Substitutions in a nanobody directed at the SEA domain of rat interphotoreceptor matrix proteoglycan 1

Target SEA domain: SEEKVEFSISLPNHRFKAELTNSRSPYYQELVGQSQLQLQKIFKKLPGFGEIRVLGFRPKKEEDGSSSTEIQLMAIFKRDHAESKGPESDLLSLDSNKIERERIHHGAIEDKQPEAYLTAADL

Starting nanobody (VHH): QVQLVESGGGLVQPGGSLRLSCAASGFTFSSHYMTWVRQAPGKGPEWIADIKGSSPTIRDDSTKGRFTISRDNAKNTLYLQMTSLKPEDTALYYCTAELPVKGLPGLYRVYRGPGTQVTVSS

Structure prediction before any mutation:
């Protein structure tokens, strides 16, 4: 059996672009692909992790009136792993140094295609 | 334990009105981002509107001017007032709450209710 858990991730340094309202746009498809790759690398360390599915993006209004991007996602886990304490508790076990290194690596990729990247601060 | 329970859906004629309610428990209601989302069969979710504190935002242009999001913090209830309903508004409507994951800035667990069906002129 599967356990499905929904998360959102705030990307405060990633301005929301109108192309993200159209799931057929190249920008949308590229951001989905990059986001799923990066998030799966992070989440694969969790007990029972199966996959990440990006559900979409939405604008988030910041205090300065600008709009940043939120990733809406679903993480899928197998229910019967006896060592799991639940998705939130398991997430706290992630190595913060690995998360920081993944953010730095992701930021370097950003220099090549700025509209498609997650920033290092976004994870 | 976080619970969200929607109500107020049903069958309504085009041009009609409905008010959806989302009863919330298990978290500090007034402090959190709340959202109405709809999903029609065979379509992805549509994020219609959200509210942070007292600041509502309508996200979907097709519902702007027709739908209003609000909250009553004394009753721990989120509302969606819908007017001038059209057949294309037919969908399952559900509310969500985003709660921060302790120790992981920028990551939020999303909770949703089972939804309430709105059917316009079936």
């Amino acid at each position: 059996s599967e356990e499905k858990v929904e998360f959102s991730i705030s990307l405060p340094n990633h301005r929301f672009k109108a192309e993200l309202t159209n799931s057929r746009s190249p920008y949308y498809q590229e951001l989905v692909g990059q986001s799923q790759l990066q998030l799966q690398k992070i989440f694969k360390k969790l007990p029972g992790f199966g996959e990440i599915r990006v559900l979409g993006f939405r604008p988030k209004k910041e205090e300065d009136g600008s709009s940043s991007t939120e990733i809406q996602l679903m993480a899928i886990f197998k229910r019967d792993h006896a060592e799991s304490k639940g998705p939130e508790s398991d997430l706290l076990s992630l190595d913060s140094n690995k998360i920081e290194r993944e953010r730095i690596h992701h930021g370097a990729i950003e220099d090549k295609q700025p509209e498609a990247y997650l920033t290092a601060a976004d994870l | 334990q976080v619970q969200l329970v929607e109500s107020g859906g049903g069958l309504v004629q085009p041009g009609g009105s409905l008010r959806l309610s989302c009863a919330a428990s298990g978290f500090t209601f007034s402090s959190h981002y709340m959202t109405w989302v709809r999903q029609a069969p065979g379509k992805g979710p549509e994020w219609i509107a959200d509210i942070k504190g007292s600041s509502p935002t309508i996200r979907d242009d097709s519902t702007k001017g027709r739908f209003t999001i609000s909250r009553d913090n004394a009753k721990n209830t989120l509302y969606l007032q819908m007017t001038s309903l059209k057949p294309e508004d037919t969908a399952l409507y559900y509310c969500t709450a985003e709660l921060p994951v302790k120790g992981l800035p920028g990551l939020y667990r999303v909770y949703r209710g089972p939804g309430t069906q709105v059917t316009v002129s079936s």

The site on this domain of interphotoreceptor matrix proteoglycan 1 centres on an exposed strand, where target Glu6, Ser8 and Ser10 form backbone hydrogen bonds with the binder's CDR3 loop. To one side lie the target's hydrophobic Phe7, Ile9 and Leu91, and to the other a polar sheet face bearing Arg58, Lys60, Glu70 and Gln72. Residues are numbered sequentially along each chain, without an antibody scheme. None of these binders has been made or assayed; all structures and outcomes are computed.

(1) E98I replaces a CDR3 glutamate that forms a salt bridge with target Arg58 and a hydrogen bond with Ser8, but sits near the like-charged Glu70. With E98I, the binder may well bind the target far less avidly, and the start remains the working design. The variant cannot be placed reliably on the target, so its contacts are unknown. The lost polar pairings probably outweigh any relief from repulsion.

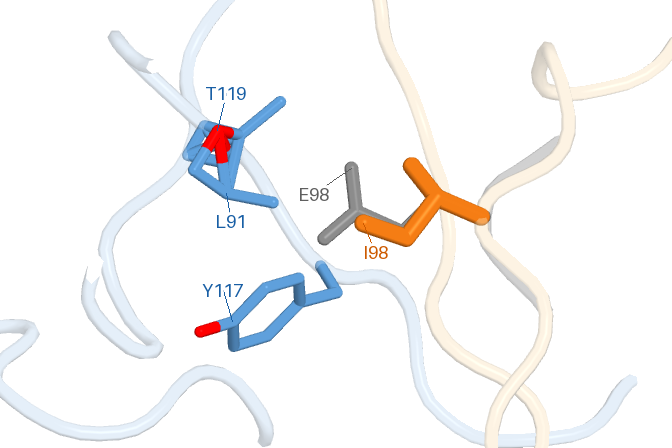
E98I, with the earlier binder overlaid on the variant's pose, showing the old side chain in gray, the new in orange and target Leu91, Tyr117 and Thr119 in blue. Here and below, any dashes link polar atoms that lie close in one sampled model; some don't hold up in repeat predictions, and the text doesn't count them.

(2) G106H adds a side chain to a CDR3 residue whose backbone pairs with target Ser10. With G106H in place, the binder is predicted to outbind the working design, and the substitution is kept. Histidine preserves the backbone bond and rests against target Pro12, Asp122 and Leu123. The gain may reflect this added surface, or a less flexible loop once glycine is gone.

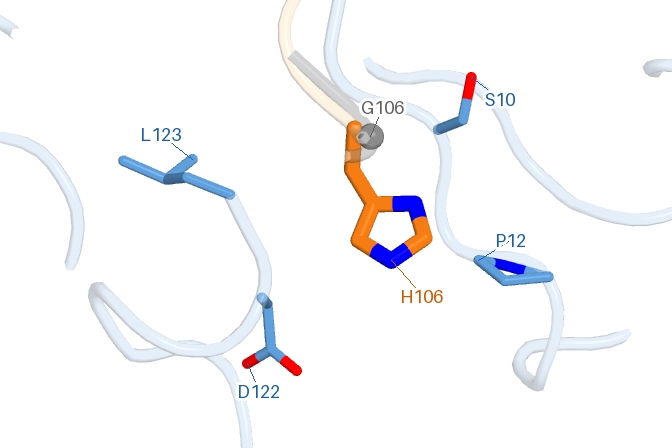
G106H beside target Ser10, Pro12, Asp122 and Leu123.

(3) T35Y alters a CDR1 threonine hydrogen-bonded to target Arg58, while L107W alters a CDR3 leucine lying against target Phe7 and Ile9. In the presence of both, predicted binding appears enhanced, and both are carried forward. Binder Tyr35 keeps the hydrogen bond and also leans on the arginine, while Trp107 additionally reaches target Phe43, Leu91 and Leu123. Fuller packing is a plausible cause, although this variant cannot apportion the credit.

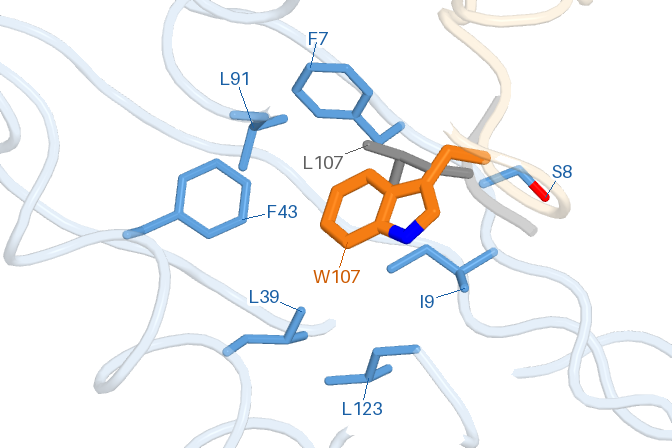
L107W among target Phe7, Ile9, Phe43, Leu91 and Leu123.

(4) W107L restores leucine in place of the tryptophan that spans target Phe7, Ile9, Phe43, Leu91 and Leu123. With W107L, the binder is expected to bind less avidly, so tryptophan stays. Leucine no longer reaches target Phe43 or Leu123, suggesting that the larger ring fills this hydrophobic patch better in the present background.

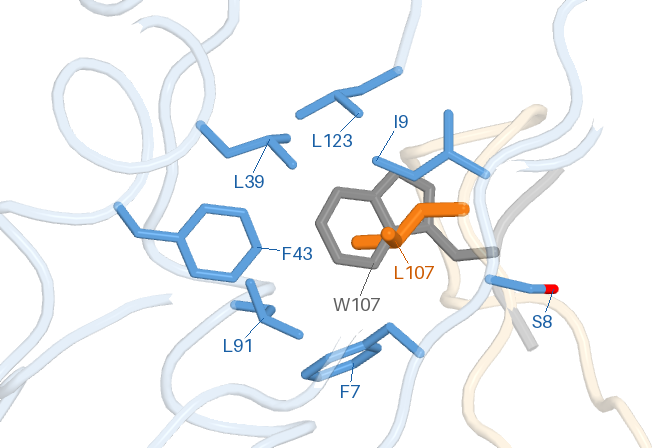
W107L facing target Phe7, Ile9, Phe43, Leu91 and Leu123.

(5) G103M replaces a CDR3 glycine that only grazes target Leu92. With G103M in place, the modelled binder appears to underperform the working design, and glycine is retained. Methionine makes fuller contact with target Leu92, so packing does not explain the loss. The loop may need a conformation that glycine adopts more readily.

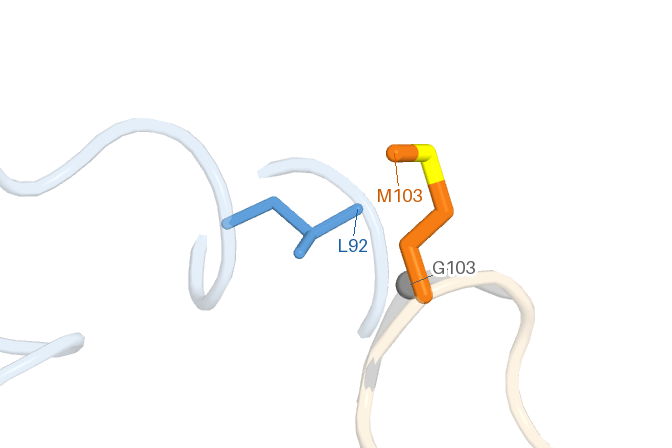
G103M next to target Leu92.

(6) Y33E puts an acid in place of a CDR1 tyrosine in marginal contact with target Arg58. In the presence of Y33E, computed binding appears slightly enhanced, and this variant becomes the working design. The glutamate forms salt bridges with target Arg58 and Lys60. Charge complementarity probably helps, partly offset by the cost of stripping water from the charged groups.

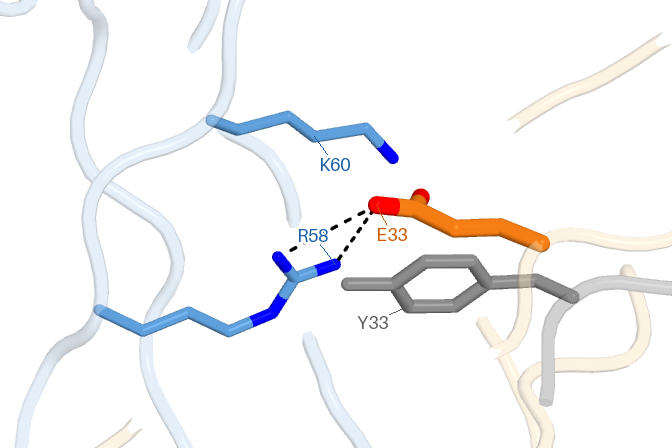
Y33E with target Arg58 and Lys60.

(7) Y108N changes a CDR3 residue paired through its backbone with target Ser8. With Y108N, the binder is predicted to bind much as before, and tyrosine stays. Asparagine keeps that pairing and adds another hydrogen bond to the serine, while binder Asp50 loses a salt bridge to target Arg58. These changes may cancel, or both may matter little.

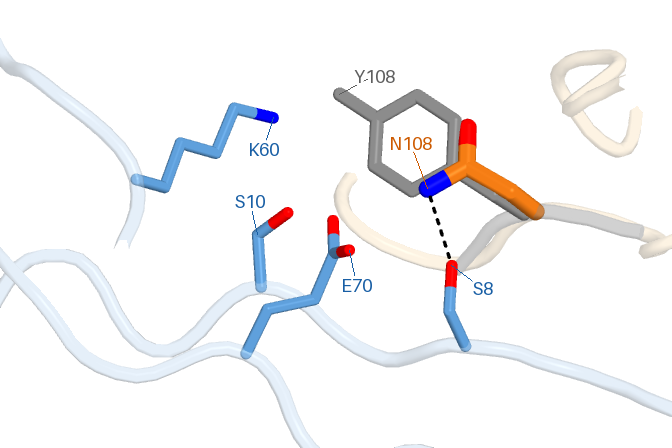
Y108N near target Ser8, Ser10, Lys60 and Glu70.

(8) H106F and W107L replace the histidine lying against target Ser10 and Pro12 and the tryptophan contacting target Phe7, Ile9, Phe43 and Leu91. With both in place, the binder is predicted to underperform the working design, and neither is kept. Binder Phe106 adds contact with target Asp122, while Leu107 trades target Phe43 and Leu91 for Leu123. An apolar ring beside an acid, reduced hydrophobic packing, or both could be responsible.

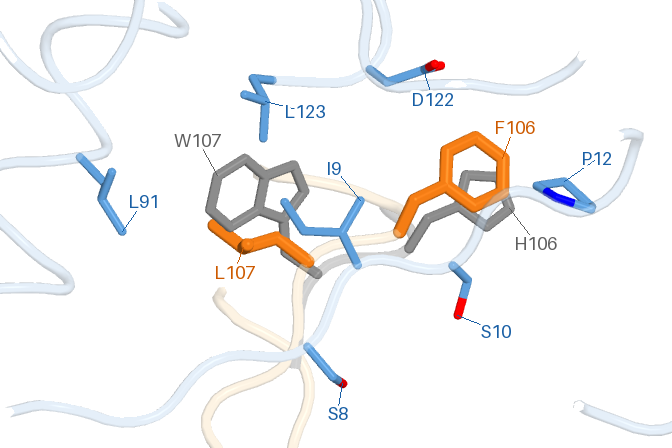
H106F and W107L with target Ile9, Ser10, Pro12, Leu91, Asp122 and Leu123.

(9) W107L alone removes the same tryptophan from its hydrophobic patch, now with binder Glu33 present. In the presence of W107L, predicted binding appears essentially unaffected, and the working design stands. Leucine touches target Phe7, Ile9 and Leu123. The contrast with variant 4 suggests that tryptophan's advantage depends on context, for reasons the contacts leave unclear. The result also implicates binder Phe106 in the decline of variant 8, at least alongside leucine.

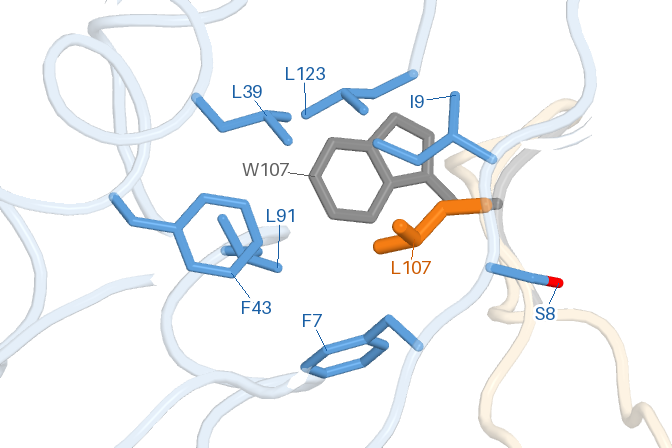
W107L amid target Phe7, Ile9, Phe43, Leu91 and Leu123.

(10) D50W replaces the CDR2 aspartate paired with target Arg58, and W107V shortens the side chain covering target Phe7, Ile9, Phe43 and Leu91. With these substitutions, the modelled binder may well bind just as before, and neither is adopted. Binder Trp50 meets target Pro59, valine only skims the hydrophobic patch, and binder Val101 shifts onto target Leu91 and Leu92. The new packing may compensate for what is lost.

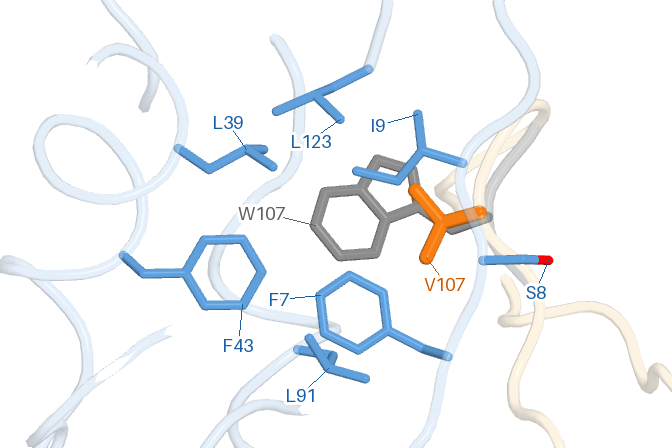
W107V opposite target Phe7, Ser8, Ile9, Phe43, Leu91 and Leu123.

(11) H106S shrinks the side chain resting on target Ser10 and Pro12. With H106S in place, the binder is expected to match the working design, which keeps histidine. Serine retains the backbone bond, gives up target Pro12 and hydrogen-bonds to target His105. A ring therefore seems unnecessary here.

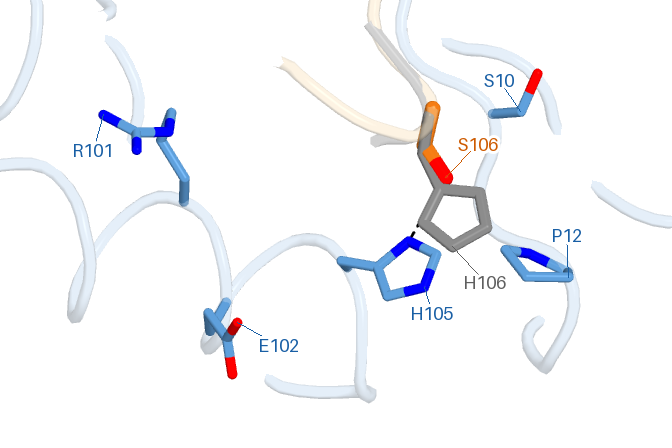
H106S with target Ser10, Pro12, Arg101 and His105.

(12) H106M exchanges the same histidine, beside target Ser10 and Pro12, for a flexible apolar residue. In the presence of H106M, computed binding appears unaffected, and histidine again stays. Methionine reproduces its contacts, which suggests that fit matters more than polarity at this position.

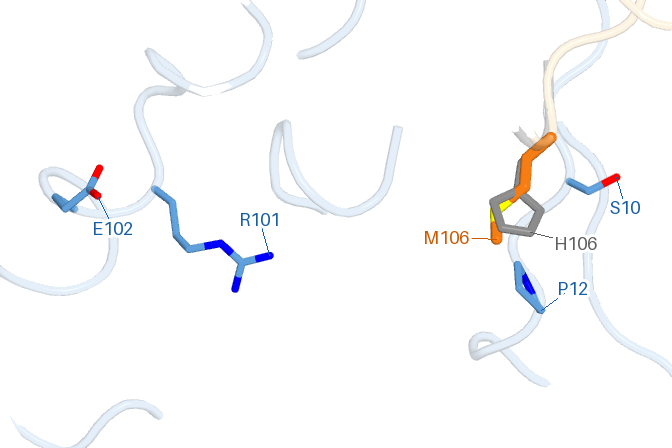
H106M with target Ser10, Pro12, Arg101 and Glu102.

(13) Y108H places a smaller ring on the residue whose backbone binds target Ser8. With Y108H, the binder is predicted to bind about as well as before, and the substitution is set aside. The backbone bond persists, as it does with asparagine, so this position probably contributes mainly through its main chain.

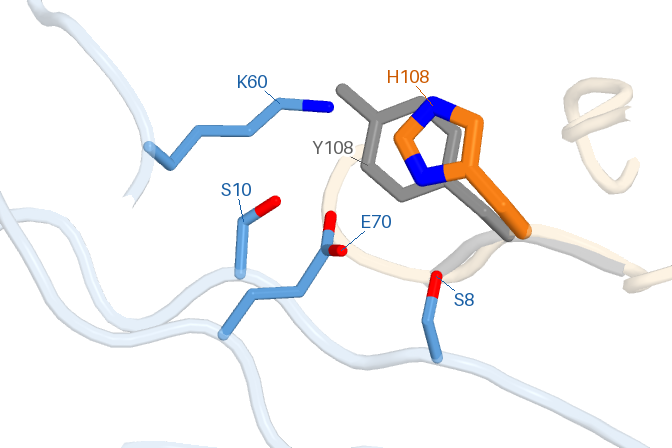
Y108H near target Ser8, Ser10, Lys60 and Glu70.

(14) Y35W replaces a tyrosine that now lies against target Arg58 and hydrogen-bonds to Gln72, while H106W enlarges the residue beside target Ser10 and Pro12. With both in place, the modelled binder appears to underperform the working design, and both are dropped. Binder Trp106 gains target His105, Asp122 and Leu123, but binder Trp35 lacks the hydrogen bond and Asp50 loses its salt bridge. Lost polar contacts or excess bulk at either position could explain the decline.

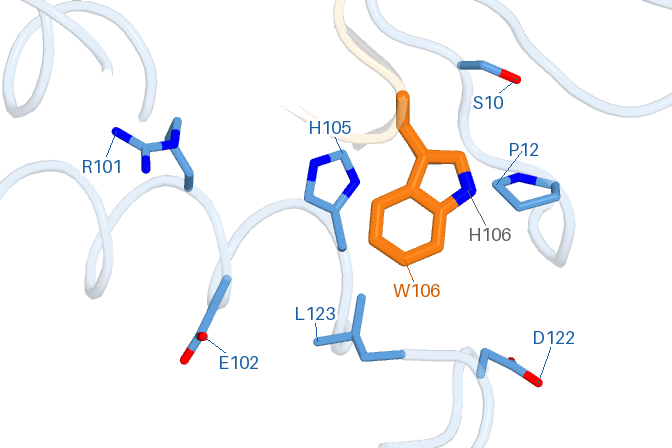
H106W among target Ser10, Pro12, His105, Asp122 and Leu123.

(15) W107F trims the ring on target Phe7, Ile9, Phe43 and Leu91, and V110N replaces a CDR3 valine lying along target Glu6, Phe7 and Ser8. In the presence of the pair, predicted binding appears unaffected, and the working design is unchanged. Binder Phe107 contacts target Ile9, Phe43, Leu94 and Leu123. Binder Asn110 keeps the backbone bond to target Glu6 and adds hydrogen bonds to Ser8 and Gln72, perhaps balancing the packing it gives up.

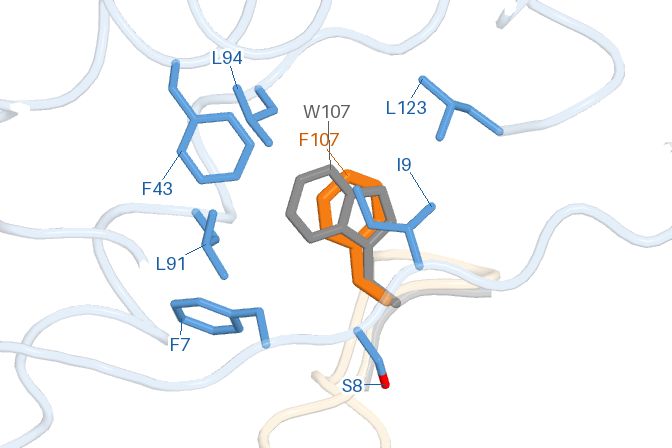
W107F with target Phe7, Ile9, Phe43, Leu91, Leu94 and Leu123.

The best design in the series is variant 6, which carries Y33E, T35Y, G106H and L107W. Its interface is modelled with confidence, and it is predicted to bind far better than the start.

Final nanobody: QVQLVESGGGLVQPGGSLRLSCAASGFTFSSHEMYWVRQAPGKGPEWIADIKGSSPTIRDDSTKGRFTISRDNAKNTLYLQMTSLKPEDTALYYCTAELPVKGLPHWYRVYRGPGTQVTVSS

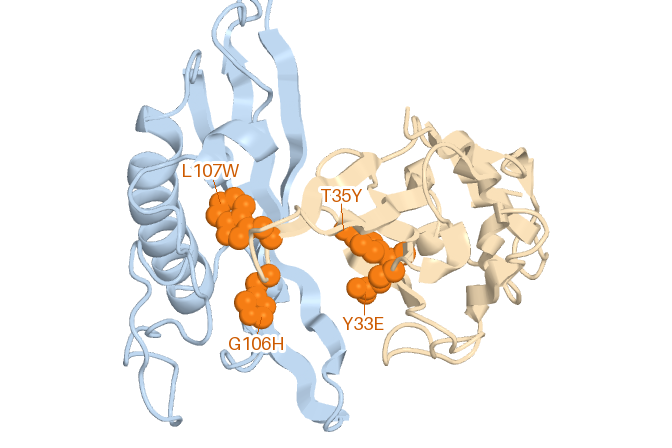
The final complex, with the target in pale blue, the binder in pale orange and the side chains that differ from the start as orange spheres.

The predictions favor a binder whose CDR3 backbone pairs with the target's exposed strand at binder positions 106, 108 and 110, and whose acidic side chains face target Arg58 and Lys60. Among the binder's acids, Glu98 appears especially important, Glu33 adds a little, and the salt bridge of Asp50 seems dispensable. Binder Tyr35 suits the same face by combining packing with a hydrogen bond, although its separate contribution is unresolved. Binder Arg109 and Arg112 pair with target Glu88 and Glu6, respectively, but are never varied.

On the hydrophobic side, the predictions favor tryptophan at binder position 107, though smaller apolar residues match it in some backgrounds. Binder position 106 does better with histidine than glycine and accepts serine or methionine equally, while 108 tolerates asparagine or histidine. The changes they disfavor are isoleucine at 98, methionine in place of Gly103 and, less certainly because the evidence comes from paired substitutions, bulky aromatics at 106 or tryptophan at 35.